# Substitutions in a 70-residue minibinder against a lipoprotein

Target, Lipoprotein: MKKHLSIGLSAFALAAMLSGCAGTGGTSTSTPPAAATTAPGSVAATSGPASTSSPAAAATDLKVADSSAGRIVVDGKGMSVYFYTKDVRDSGTSTCTGGCLEAWPPVLAAADTPTAEGVTGTVGTLATPEGRKQLTINGMPVYYYAKDLAAGDIRGQGVGGVWYLVAPSGDMITAAAGY

Starting minibinder: SKERAKRFRRELKRIHRIVRERAKAPELSDDSFEEFWEAVGFGDDEESMRDDLRIFLKYIRKYILKILNQ

Predicted starting complex, target first:
């Protein structure tokens, strides 16, 4: 009850702002119809924050980020990637199948040739059974963890004793760091 | 909370067996459920169990669709 009254008051304030934007005319009669936008052309070439974002960062399949587990490999959006210790390096297959892939979805290459920034391990691909390309580092496939919800999450580290974050070199990051 | 998590796991395993039988999907063995459960990273608080349920439902979704196509 009382909470709704408070919300009502906030909604009223918002409506007033919208009304002002809509030029409710505020009863001020001193508003001449003077088209106040007399600022012709001095549109300073403002420019120019043209350099908003580096497209390279958005297009990269893998990159490196800092985390509480150290420097780790992440995808182009910063989502952590993991190795599965039961995978066999350079086997051309992954052993996480079926329901495993629902918990650990494969990290897929955006194009036939994977791209990476700051990753010193060898980045490649393997073919999934569905005909897509899963990224590999040093011949080991990489996965997301479904319980990681945002960039910076590393909730998959050490899960089951068989899932580990990846260092830029392509080594597994073991939990020896004591977190 | 651990007792609730054990009950939750038991119920998911029961659903997994029912879906196996109804979808005629022998690959949904008890061993495959165990592998799935280990892969999810089982938790015992409500937030973890909600995530576990979400992942489980994605896992069996294709088998549910298979049942509906029979």
């Amino acid at each position: 009850m009382k909470k709704h009254l408070s919300i009502g008051l906030s909604a009223f304030a918002l409506a007033a702002m919208l009304s002002g934007c809509a030029g409710t005319g505020g009863t001020s009669t001193s508003t001449p119809p003077a088209a106040a936008t007399t600022a012709p052309g001095s549109v300073a070439a403002t420019s120019g924050p043209a350099s908003t974002s580096s497209p390279a960062a958005a297009a990269t399949d893998l990159k490196v980020a800092d985390s509480s587990a150290g420097r780790i490999v992440v995808d182009g959006k910063g989502m952590s990637v993991y190795f599965y210790t039961k995978d066999v390096r350079d086997s051309g297959t992954s052993t996480c199948t079926g329901g495993c892939l629902e918990a650990w979805p494969p990290v897929l290459a955006a194009a036939d040739t994977p791209t990476a920034e700051g990753v010193t391990g060898t980045v490649g691909t393997l073919a999934t059974p569905e005909g897509r390309k899963q990224l590999t580092i040093n011949g080991m496939p990489v996965y997301y963890y479904a319980k990681d919800l945002a960039a910076g999450d590393i909730r998959g580290q050490g899960v089951g004793g068989v899932w580990y974050l990846v260092a830029p070199s392509g080594d597994m990051i073991t939990a020896a760091a004591g977190y | 909370s651990k007792e609730r998590a054990k009950r939750f796991r038991r119920e998911l395993k029961r659903i997994h067996r029912i879906v196996r039988e109804r979808a005629k999907a022998p690959e949904l063995s008890d061993d495959s459920f165990e592998e799935f459960w280990e892969a999810v990273g089982f938790g015992d608080d409500e937030e973890s169990m909600r995530d576990d349920l979400r992942i489980f439902l994605k896992y069996i979704r294709k088998y549910i669709l298979k049942i509906l196509n029979q």

All structures and outcomes described here were predicted by computation, and none was measured in an experiment.

## Binder helices 2 and 3 at the target surface

In round 1, V40->W in binder helix 2 was predicted to be damaging relative to the starting design, which served as the initial reference. V40 had formed a backbone hydrogen bond with target Y145, whereas the tryptophan variant could not be placed reliably on the target. A bulky indole may have prevented the close approach that such a bond requires. Valine was retained.

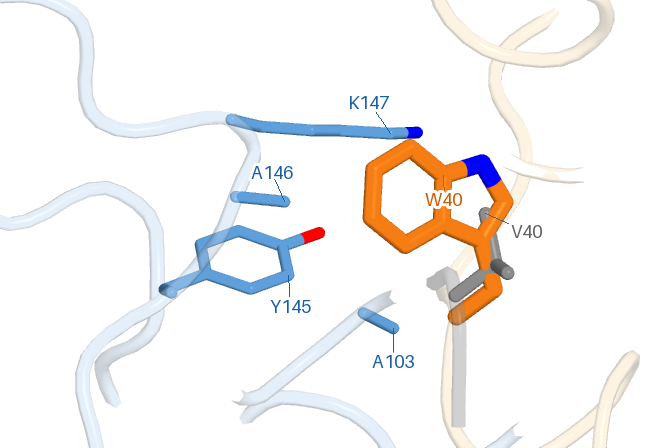
V40->W is shown with the variant laid onto the earlier design's pose, the old side chain in gray, the new one in orange, and target A103, Y145, A146 and K147 in blue. Each close-up shows one of several predicted models, with close polar atoms joined by dashes; the description keeps to bonds found in a majority of the models.

Round 2 tested R54->K in binder helix 3, and the variant scored about level with the reference. The arginine had donated a hydrogen bond to the backbone of target A146. The lysine kept the positive charge but found no lasting partner, and the binder shifted on the target. That bond therefore appeared dispensable, although with nothing gained, R54 stayed.

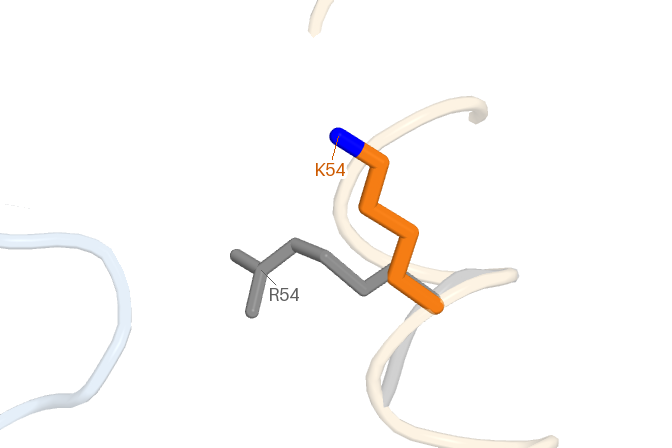
R54->K is shown with the old binder laid onto the new pose and no target residue near enough to draw.

With A39->V in helix 2, round 3 produced a poorer predicted binder. A39 had rested against target C100 and made a backbone hydrogen bond with target W104, but no dependable binding arrangement emerged for the valine variant. The two extra methyl groups may not have fitted, and valine also favors helices less than alanine does. The substitution was discarded.

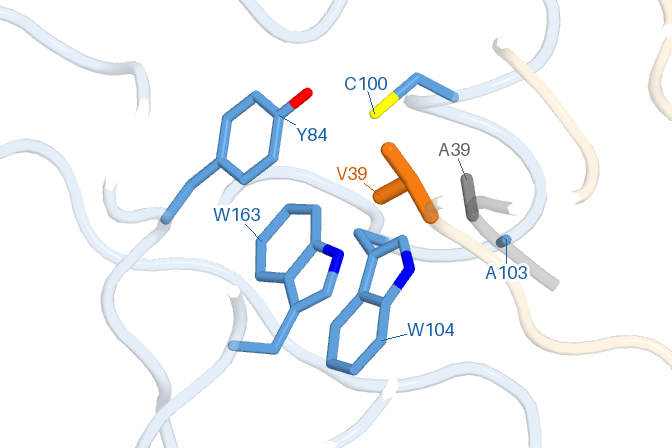
A39->V is shown near target Y84, C100, A103, W104 and W163, with the variant laid onto the earlier design's pose.

## The face of helix 3 beside target K147

D51->S, in helix 3, was predicted to be tolerated in round 4, with no appreciable gain or loss. Like the aspartate, the serine lay against K147 in a target loop, although the binder's placement changed. Trading the negative charge for a small polar group was evidently not enough to help, and the reference was unchanged.

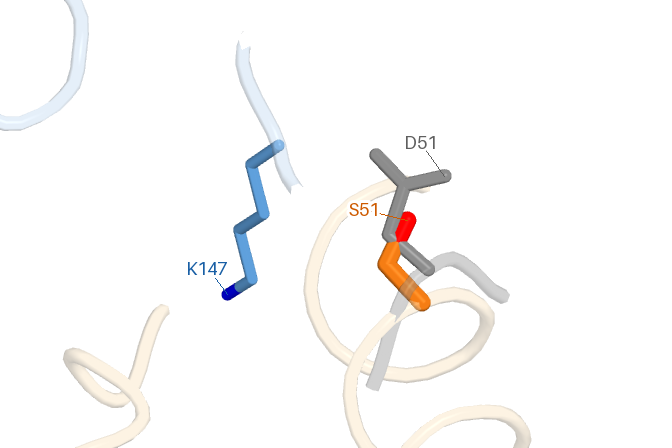
D51->S is shown beside target K147.

Round 5 tried D51->E at the same position, and predicted affinity again held steady. The binder moved, and the longer acidic side chain touched target L149 instead of K147. One contact thus replaced another without a net benefit, and glutamate was not adopted.

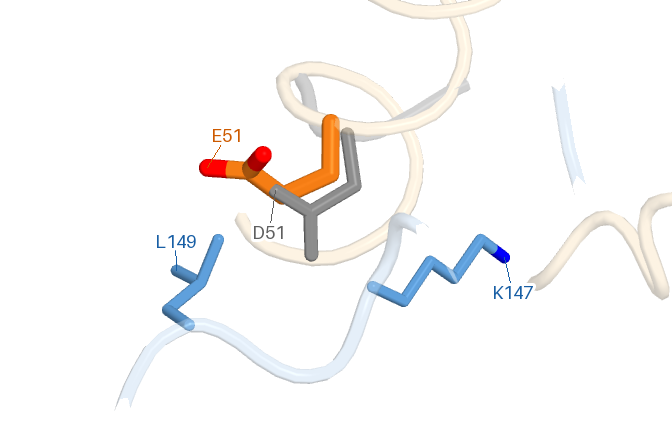
D51->E is shown with target K147 and L149, the old binder being laid onto the new pose.

In round 6, D51->Q scored above the reference. Glutamine preserved the aspartate's contact with target K147, and in the adjusted pose binder V40 gained a backbone hydrogen bond to that same lysine. Neither the short, neutral serine nor the long, acidic glutamate had helped, which suggested that length and a neutral amide were useful in combination, perhaps by letting helix 2 settle against the target loop. The Q51 design became the reference.

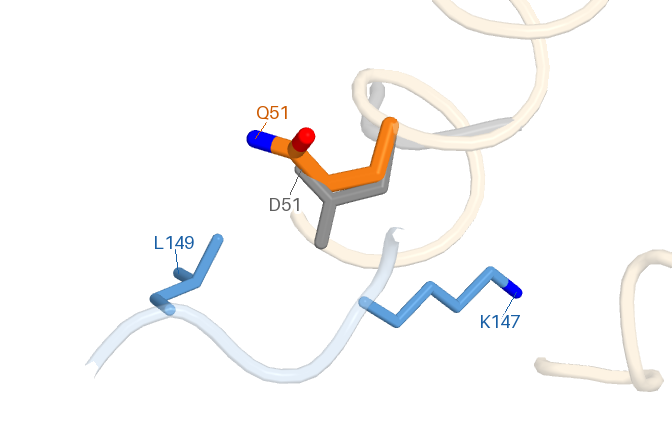
D51->Q is shown with target K147 and L149, the old binder being laid onto the new pose.

Round 7 introduced S48->N, about one turn earlier in helix 3, and predicted affinity rose. S48 had been hydrogen-bonded to target K147 in the reference, and asparagine kept that partner. The binder shifted, and its V40 lost contact with target A103. The amide may have offered the lysine better bonding geometry, but the contacts alone did not account for the gain. N48 was carried forward.

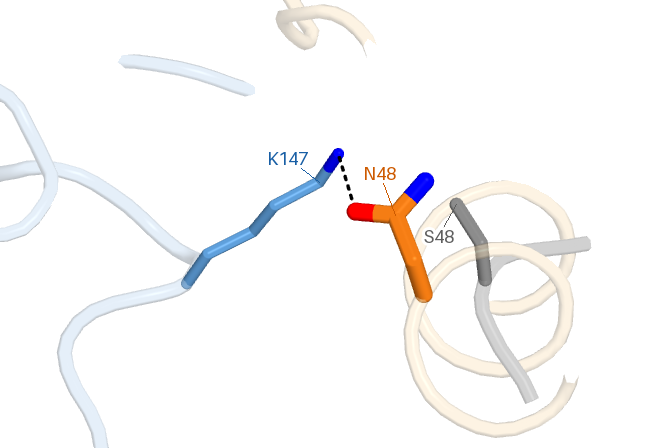
S48->N is shown beside target K147.

The helix 3 substitution of round 8, D52->T, was superior by the score. A salt bridge between D52 and target K147 gave way to a hydrogen bond from threonine, while the pose changed and binder K58 came away from target E102. Burying a carboxylate carries a large desolvation cost, so a neutral hydroxyl may have been a more economical partner for the lysine. T52 joined Q51 and N48 in the reference.

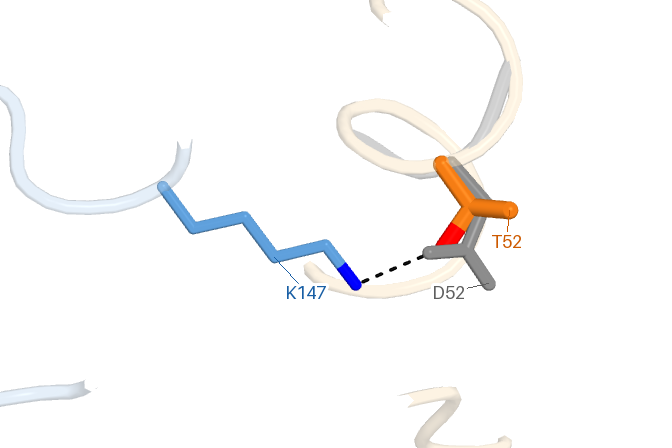
D52->T is shown beside target K147, with the old binder laid onto the new pose.

## The loop after helix 2 and the middle of helix 3

In round 9, G41->D in the binder loop after helix 2 caused predicted affinity to fall sharply. Glycine had made only a backbone hydrogen bond with target K147. In a shifted pose, aspartate kept that bond and added a salt bridge to K147, backbone and side-chain hydrogen bonds with target Y145, and packing against target Y145 and V159.

These richer contacts did not explain the loss. The loop may have needed a backbone conformation that only glycine adopts easily, or the new charge may have been costly to bury. G41 was retained.

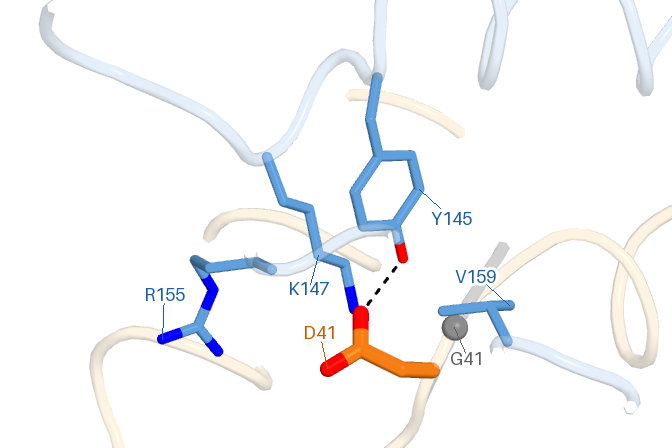
G41->D is shown among target Y145, K147, R155 and V159, with the old binder laid onto the new pose.

Round 10 placed I55->Y in helix 3 and gave a far poorer predicted binder. I55 had bridged two parts of the target, touching E102 and A103 in a helix and A146 and K147 in a loop. With tyrosine, the modelled complex was too uncertain to assign contacts. The site probably suited a compact aliphatic side chain and lacked room for a phenol ring, and isoleucine remained in the reference.

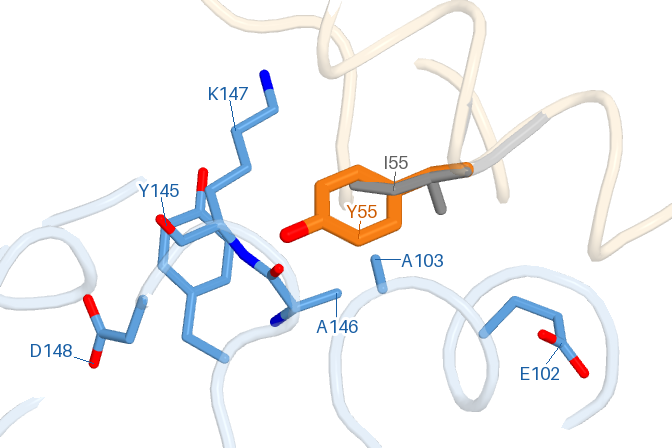
I55->Y is shown with target E102, A103, Y145, A146, K147 and D148, the variant being laid onto the earlier design's pose.

## The rim of the interface

E46->L, near the start of helix 3, was predicted to be tolerated in round 11, scoring much like the reference. Neither glutamate nor leucine engaged the target consistently, although the pose moved. A hydrophobic side chain presumably offered little without a surface to cover, and the substitution was not kept.

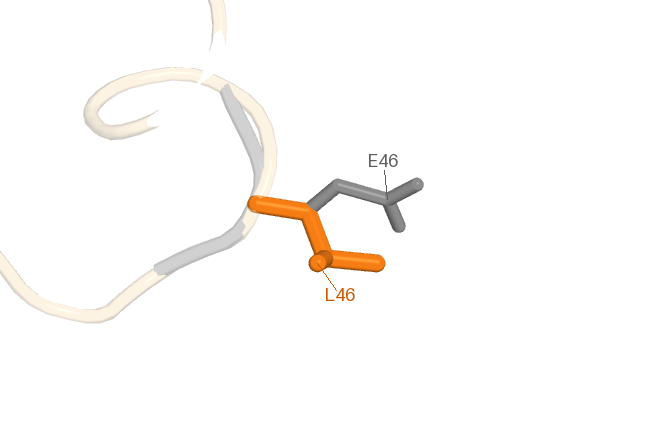
E46->L is shown with the old binder laid onto the new pose and no target residue within drawing range.

Round 12 examined E35->Q in helix 2, which left predicted affinity essentially unchanged. The binder was repositioned, but residue 35 had no persistent target contact as either the acid or the amide. Its charge seemed to matter little, and E35 stayed.

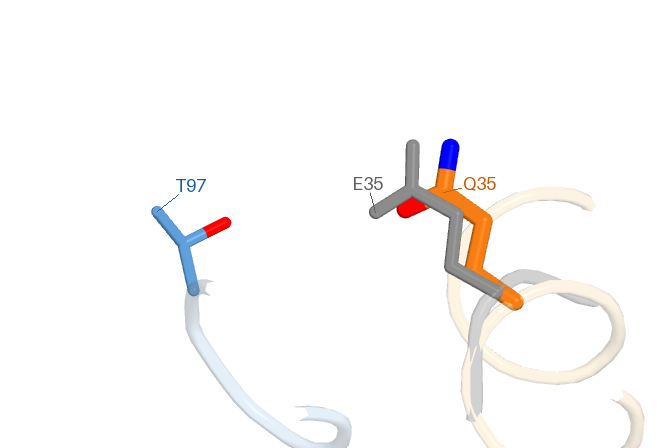
E35->Q is shown with target T97.

In round 13, E47->W in helix 3 was predicted to be advantageous. The glutamate had lacked a stable partner, whereas tryptophan, in an altered pose, lay against target K147, L149 and R155. An indole can cover a leucine and the aliphatic stems of lysine and arginine, and its aromatic face is attracted to positive charges. The gain plausibly came from extending the interface over this patch, which leucine at neighboring binder position 46 had not reached. W47 entered the reference.

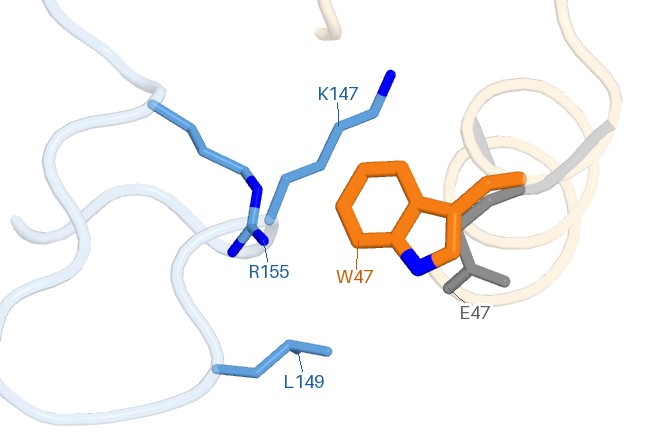
E47->W is shown with target K147, L149 and R155, the old binder being laid onto the new pose.

S32->A in helix 2 yielded a better predicted binder in round 14. The pose changed, but neither serine nor alanine was in sustained contact with the target, so no direct interaction explained the result. Alanine favors helices more than serine does and may have steadied the segment bearing binder F36, A39 and V40. A32 was carried forward.

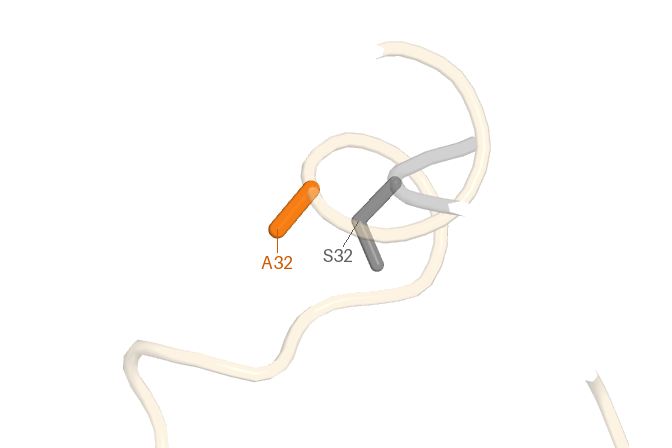
S32->A is shown with no target residue close enough to be included.

Round 15 reversed a charge in helix 1 with E11->K, which scored neither clearly above nor below the reference. Although the binder shifted, neither side chain held a contact with the target, consistent with a position that contributed little to the interface. E11 was retained.

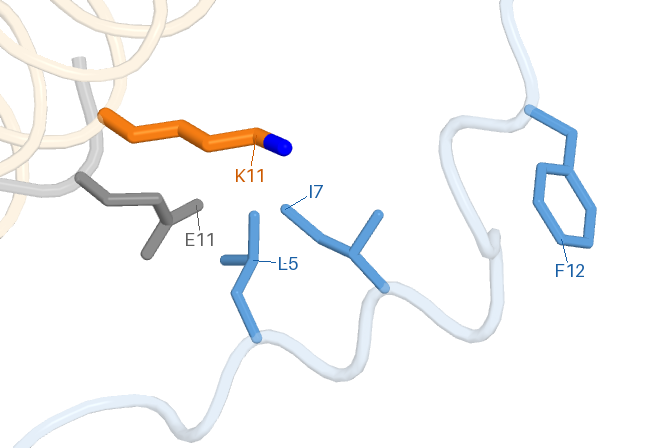
E11->K is shown with target L5, I7 and F12.

## The interface as a whole

The best design was the reference established in round 14, which carried S32->A + E47->W + S48->N + D51->Q + D52->T. It scored far above the starting design, and its interface was predicted with confidence.

Final minibinder: SKERAKRFRRELKRIHRIVRERAKAPELSDDAFEEFWEAVGFGDDEWNMRQTLRIFLKYIRKYILKILNQ

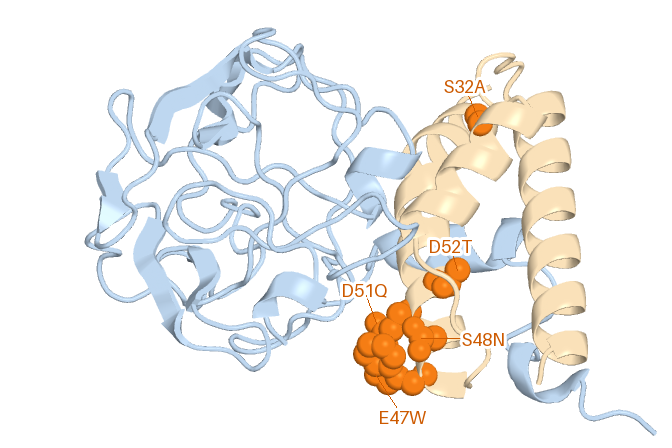
The whole final complex is shown with the target in pale blue, the binder in pale orange, and the side chains that differ from the start as orange spheres.

The predictions favored a binder that spanned the target's G99 to W104 segment and its Y145 to K147 loop. Binder F36 and Y59 covered target G99, with Y59 also touching E102, while binder I18 and I64 met target L14 and M17, respectively. These binder positions were not varied. At the center, the predictions favored keeping binder A39, V40 and G41 for their backbone hydrogen bonds, and the aliphatic I55 between the two target segments. The one larger residue tried at each of these positions was predicted to be damaging, severely so at 41 and 55.

Around target K147, the preferred side chains on binder helix 3 were neutral and polar: asparagine at 48, glutamine at 51 and threonine at 52. At the rim, the predictions favored tryptophan at 47, which lay against target L149 and R155 in the final model, and alanine at 32, whose benefit appeared indirect. Binder positions 11, 35, 46 and 54 were indifferent to the substitutions tried. The predictions argued against adding bulk at the center of the interface, and against assuming that an acid opposite target K147, or a longer list of contacts, would improve a design.